Our starting design was a minibinder of 88 residues, and the model could not place it with confidence on its target, a BrnT family toxin from Betaproteobacteria. All structures and binding outcomes here were computed, not measured.

The target sequence: MHFTCDPNKSRANYFKHGIVLEFAQFLDWTKEVVWQDVRYNYNEVRMSGLVPLEGKLYAVVYVLRAESTRIISLRTANKREVKRYEKNQ

The starting binder: GKTVEYELTFQDLIDDPKALSVAIDKIEENYSPDSARVTIKDGVQAYDPVLEILKEMKADGDILSFTLDADVKNDQLIVDVKFPPKSQ

The two are predicted to dock like this:
Amino acid sequence: MHFTCDPNKSRANYFKHGIVLEFAQFLDWTKEVVWQDVRYNYNEVRMSGLVPLEGKLYAVVYVLRAESTRIISLRTANKREVKRYEKNQ
Amino acid sequence: GKTVEYELTFQDLIDDPKALSVAIDKIEENYSPDSARVTIKDGVQAYDPVLEILKEMKADGDILSFTLDADVKNDQLIVDVKFPPKSQ
């Protein structure tokens, strides 16, 4: 689908994780394991996903919109997330 | 032993619900310290979600123990964790 992001959040994400949010377009979304993020009271529906690319797993937080997917956060998955992904395949 | 200090904000938790556990994992991986202190600025309202993350990390064996204190005066949470020895 079409991906968007806030440039300021992309820059912040790069300083935190070494990955720009625009990298999300290259992930293999056909193999996503996903759930809705309800931890806080958001003004919009947020999704947390584990999405692979070339033997690596990424953790993505995003918002579904009518014609786009807005990426909020992107990083490599940690050990617990890798286990969760493998359990749900 | 060596203690590593690190800072997060409430917005970091909003943007990534796993931000605390990711930060703690990176501290252990990069520095191998005996313990860490993570301060969460603007974070008092996140007390319960933070407590749940710490309980999960302890149950998984990623940390030996933790304390979680709310500094209401400064609107921050103070997280102290102790790491297991590397050979365990």
């Amino acid at each position: 689908m079409h991906f968007t992001c806030d440039p300021n959040k992309s820059r912040a994400n790069y300083f935190k994780h070494g990955i720009v949010l625009e990298f999300a377009q290259f992930l293999d979304w056909t193999k996503e394991v996903v759930w809705q993020d309800v931890r806080y009271n958001y003004n919009e529906v947020r999704m947390s996903g584990l999405v692979p690319l070339e033997g690596k797993l990424y953790a993505v937080v995003y918002v579904l919109r009518a014609e786009s997917t807005r990426i909020i956060s992107l990083r490599t998955a940690n050990k617990r997330e890798v286990k969760r992904y493998e359990k749900n395949q | 032993g060596k203690t590593v200090e690190y800072e997060l904000t409430f917005q970091d938790l909003i943007d990534d619900p796993k931000a605390l556990s990711v930060a703690i994992d990176k501290i252990e991986e990069n520095y191998s310290p005996d313990s860490a202190r993570v301060t969460i600025k603007d974070g008092v309202q996140a007390y319960d979600p933070v407590l749940e993350i710490l309980k999960e990390m302890k149950a998984d064996g990623d940390i030996l123990s933790f304390t979680l204190d709310a500094d209401v005066k400064n609107d921050q949470l103070i997280v102290d964790v102790k790491f297991p020895p590397k050979s365990q």

Round one put Q11R, D12S and D60L into the binder, at positions with no contacts we could trust. The set was predicted to be detrimental to binding, and we kept the start as our working design. The pose remained uncertain, so contacts offered no explanation.

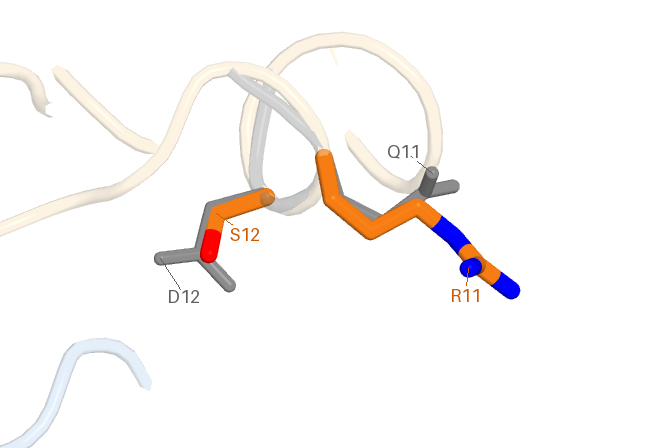
D12S and Q11R, with the old binder laid onto the new pose and no target residue near enough to draw; close-ups show old side chains gray, new ones orange and target residues blue. In every panel, a dashed line is a polar contact in that particular model; only those that persist from model to model count as bonds in the text.

Round two tried K18N, at a loop lysine that likewise had no reliable placement. The variant was predicted to bind more tightly and became the working design. N18 hydrogen-bonded to the target's E81. With target arginines nearby, shedding a positive charge probably helped too.

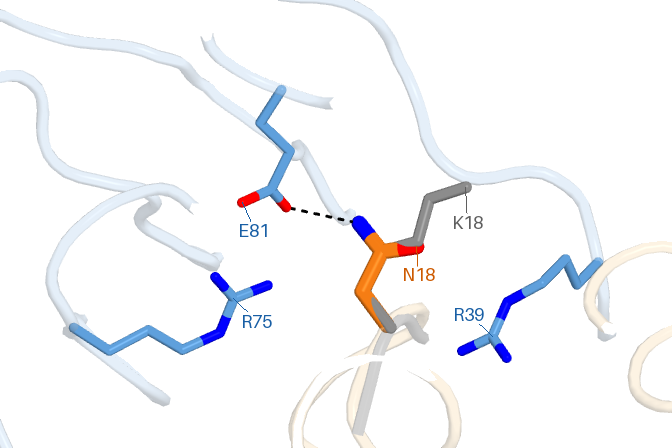
K18N with target R39, R75 and E81.

Next came Q11E and D75N. Q11 grazed the target's K9, and D75 had no stable contact. Predicted association was favored, and both went forward. E11 formed a salt bridge with that lysine while N75 stayed out of contact, making the charge pair a plausible, though unisolated, cause.

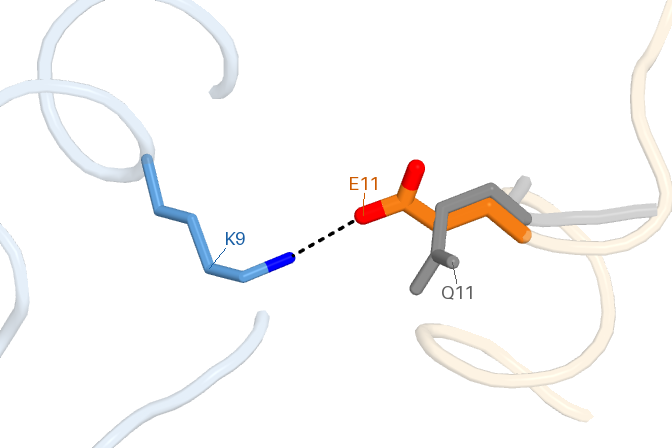
Q11E with target K9.

Round four combined S21G, S32R, K58L and I78T. Only S21 reached the target, brushing N78 and R80. The model expected binding to rise, and we kept all four. G21's backbone hydrogen-bonded to target R80, while binder L13, P17 and D25 gained contacts with target Y40, D37 and N78, respectively. Losing a side chain may have let the second helix settle closer.

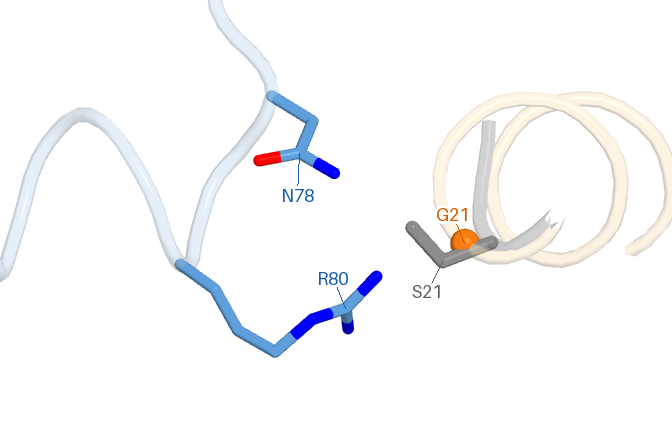
S21G with target N78 and R80.

Round five tried D25A and P49E. D25 bonded to the target's N78 and R80, and P49 rested against its Y40. The pair was predicted to harm binding and was dropped. E49 gained a salt bridge to target R39 and a hydrogen bond to Y40, but A25 lost contact and binder D12 let go of target K16. The new bonds apparently could not repay the losses.

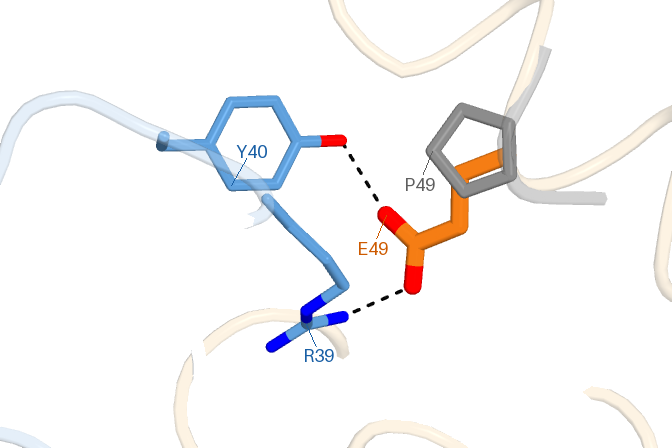
P49E with target R39 and Y40.

Then we had I14E, D16E and P17R. I14 lay against target Y40 and Y42, its backbone bonded to R46; D16 paired with target R75; P17 met target D37 and R39. Predicted binding was far weaker, so we discarded them. No reliable pose remained. Putting charge against aromatic rings, or arginine beside arginine, could each have hurt.

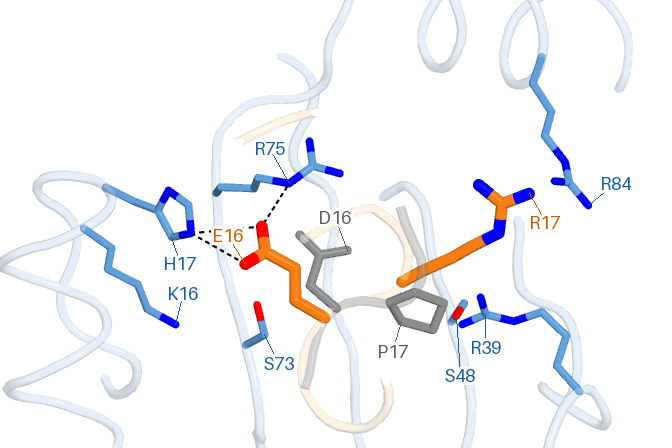
P17R and D16E with target residues including R39 and R75.

Round seven brought L13M, D15H, N18D and D62W. On the target, L13 touched Y40, D15 paired with K9, N18 bonded to R39 and E81, and D62 bridged K79 and R80. Association was strongly disfavored in the prediction, and none was kept. H15 and W62 forfeited their salt bridges, while D18 gained one to target R80 but sat near the like-charged E81. Poorer charge matching was a likely cause.

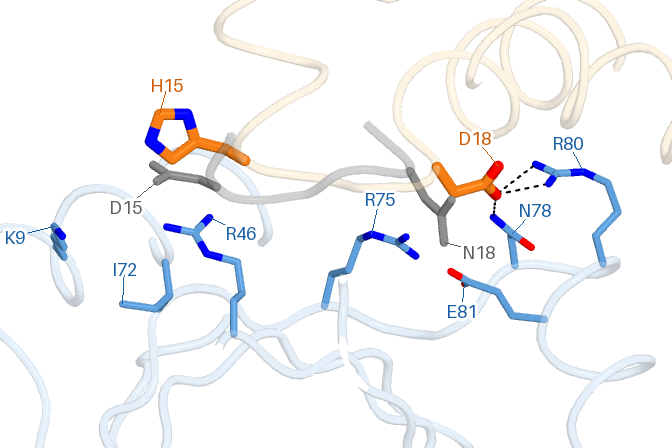
N18D and D15H with target residues including K9, R80 and E81.

Round eight tested L13V, V22R, E28D and M57R. The old side chains met target Y40, R75 and N78, K79, and R80, respectively. The model expected binding to fall sharply, and the working design stood. The pose became uncertain, perhaps because two new arginines landed where target arginines would repel them.

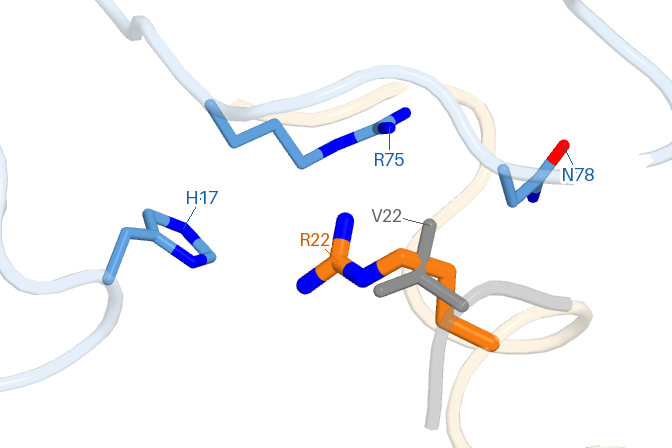
V22R with target H17, R75 and N78.

In round nine, the substitutions were D48E, D60E and K82V. Only D60 approached the target, skimming R80. The trio was predicted to benefit binding and went forward. E60 lay against target R80 and formed a salt bridge with K83, and binder E56 also met R80. Glutamate's extra reach may have mattered, although it was not tested alone.

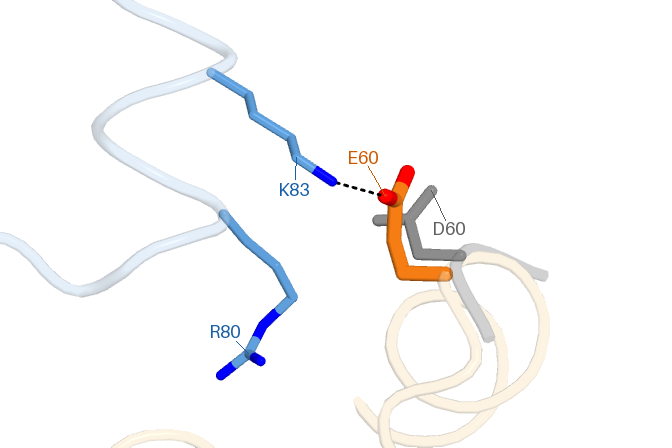
D60E with target R80 and K83.

Round ten tried E11D, L13Y and E60D. E11 by now only grazed target K9, L13 leaned on target Y40, and E60 held target R80 and K83. The variant was predicted to bind much less tightly and was set aside. Y13 added bonds to target R39, but D11 lost contact and D60 lost its salt bridge. The shorter acids seemed to fall short, though tyrosine's bulk may also have cost something.

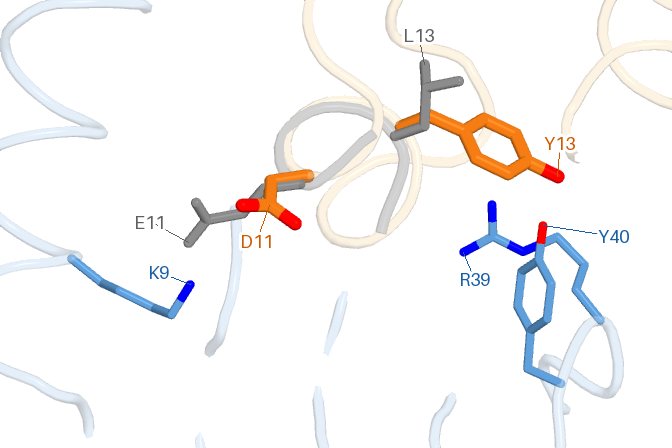
L13Y and E11D with target K9, R39 and Y40.

Round eleven made one substitution, D16I, at the aspartate paired with target R75. Predicted association was heavily disfavored, so D16 stayed. The model could no longer place the binder reliably. Isoleucine cannot balance arginine's charge, which suggests that this salt bridge anchored the loop.

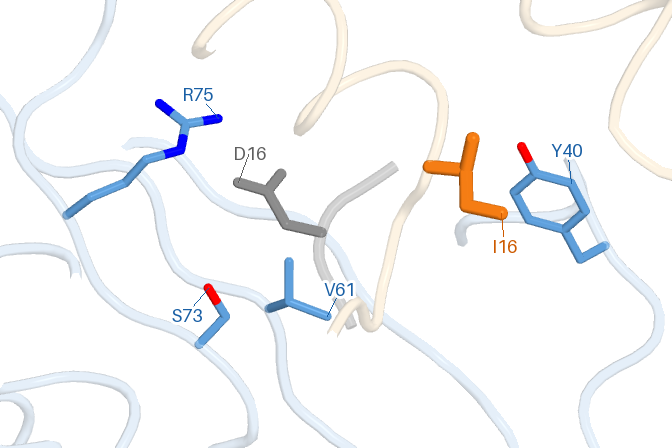
D16I, laid onto the earlier design's pose, with target Y40, V61, S73 and R75.

Next was L13I, at the leucine resting on target Y40. The model expected binding to hold, and we retained leucine. I13 gave up that packing for a backbone hydrogen bond to target R39, and the surrounding gains and losses apparently balanced.

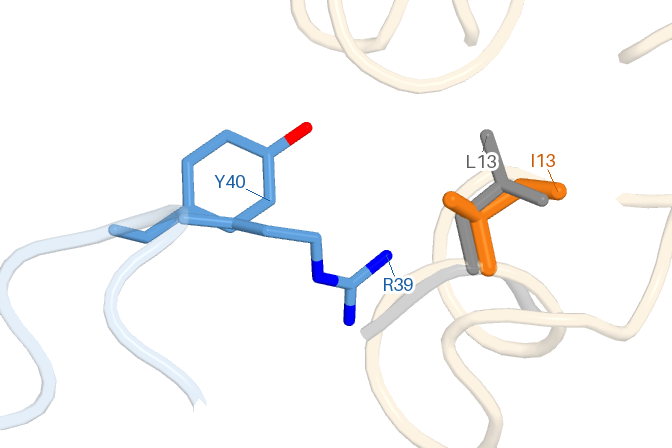
L13I with target R39 and Y40.

Round thirteen combined K26E, P49F and I53L. K26 brushed target K16 and H17, P49 sat against target R39 and Y40, and I53 grazed that same arginine. The set was predicted to be very detrimental and was dropped. F49 kept both partners, E26 and L53 made no lasting contact, and binder N18 and G21 lost hydrogen bonds. The large ring may have displaced its neighbors.

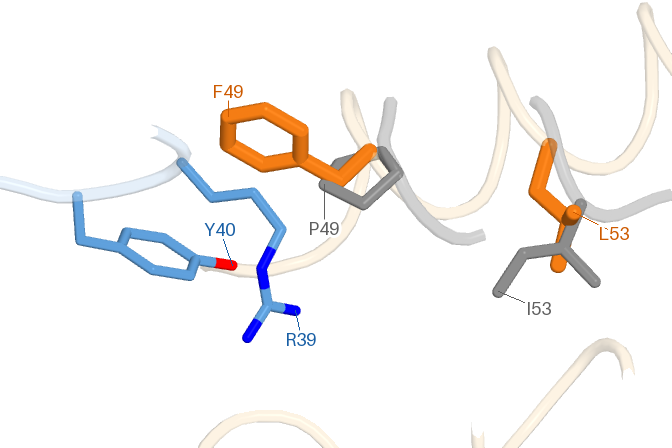
P49F and I53L with target R39 and Y40.

Then came N18Y, Q45A and M57Y. N18 bonded to target R39 and E81, Q45 had no stable contact, and M57 lay along target R80. Predicted binding was much weaker, and we kept none. Y18 merely leaned on target R39, Y57 scarcely reached R80, and binder D25 lost its salt bridge. The tyrosines were perhaps too bulky here.

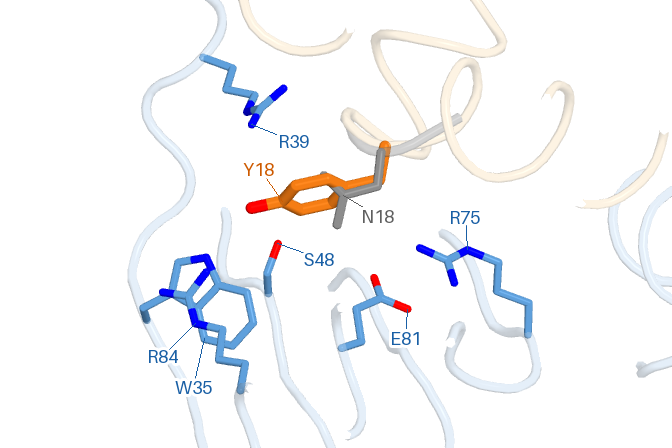
N18Y with target residues including R39, R75 and E81.

Round fifteen tried Y6E, N30K, I53E and L68I. Of these positions, only I53 touched the target, faintly, at R39. Predicted association was favored, and this became the working design. None of the new side chains made a lasting target contact, so the contacts did not explain the gain.

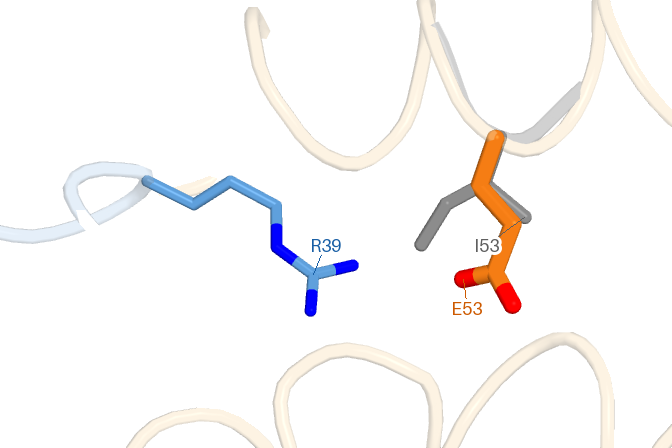
I53E with target R39.

Round sixteen tested N18Q, lengthening the amide that linked target R39 and E81. The model expected binding to fall, so asparagine remained. Q18 hydrogen-bonded to target N78 instead and only rested against E81. One extra carbon apparently put the amide out of register.

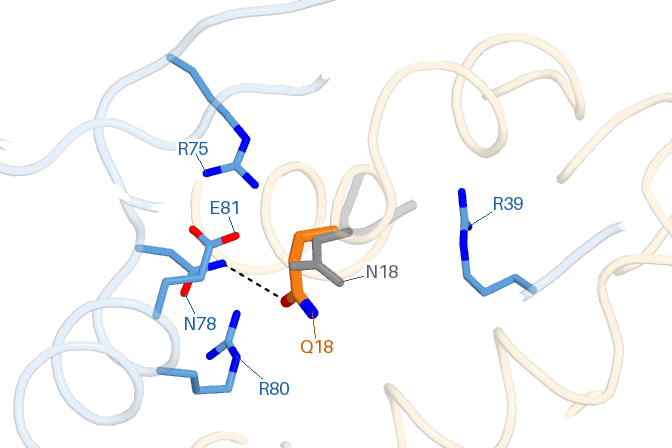
N18Q with target R39, R75, N78, R80 and E81.

Round seventeen brought D16E, N18T, A46K and P49L. On the target, D16 paired with R75, N18 bonded to R39 and E81, A46 touched Y40, and P49 touched R39 and Y40. The set was predicted to harm binding greatly and was discarded. E16 and K46 kept those partners, but T18 switched to target R75 and L49 left Y40. Those two shifts may have contributed.

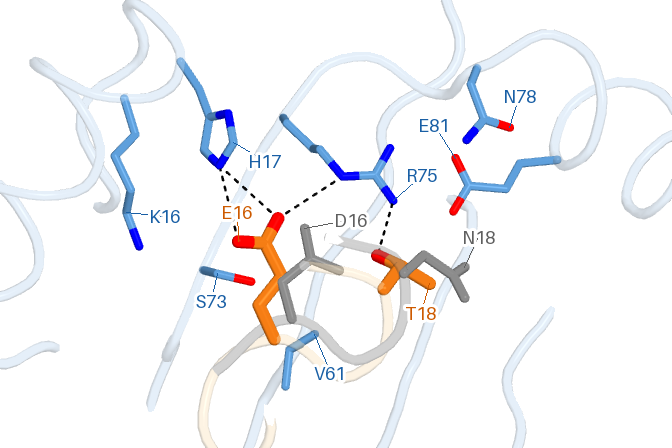
D16E and N18T with target residues including H17, R75 and E81.

Round eighteen tried I14L, A23V and T78I. I14 lay against target Y40 and Y42, while the other two had no stable contact. The variant was predicted to bind about as tightly, and the working design stood. L14 lost target Y42 but kept Y40 and the backbone bond to R46, which apparently sufficed.

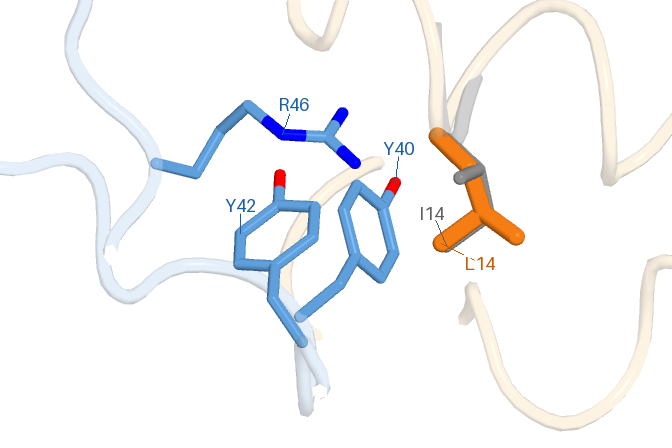
I14L with target Y40, Y42 and R46.

The best design overall was therefore that of round fifteen, which also carried the substitutions of rounds two, three, four and nine. It had a confident pose and was predicted to bind far better than the start.

Its sequence: GKTVEEELTFEDLIDDPNALGVAIDKIEEKYRPDSARVTIKDGVQAYEPVLEELKEMLAEGDILSFTIDADVKNNQLTVDVVFPPKSQ

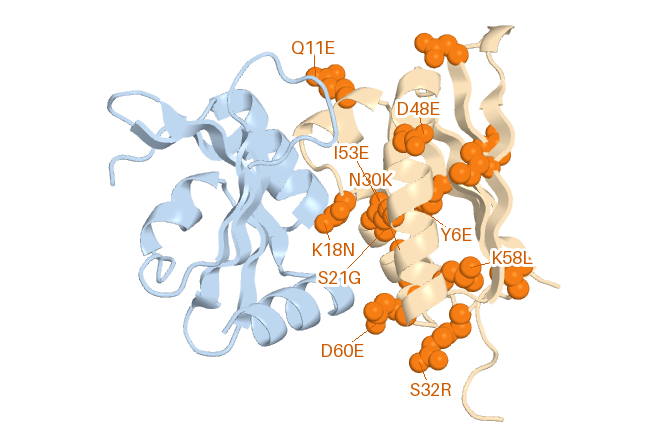
The final complex, with the target pale blue, the binder pale orange and side chains changed from the start as orange spheres.

So what did this target want? The predictions favored acids facing its many basic residues. Binder D12 paired with target K16, D15 with K9, D16 with R75, D25 with R80, E60 with K83, and D62 with K79 and R80. The clearest single-substitution evidence was for aspartate at binder position 16 and asparagine at 18, where it linked target R39 and E81 and outperformed both lysine and glutamine.

The predictions also favored nonpolar cover for the target's Y40, supplied by binder F10, L13, I14, P17, A46 and P49, with leucine or isoleucine tolerated at 13 and 14. Binder V22 and M57 lay against target R75 and R80. They disfavored removing the acid at 16 and, on evidence from grouped substitutions only, adding arginines opposite the target's own, shortening E60, replacing P49, or placing large aromatics at binder positions 13, 18, 57 and 62.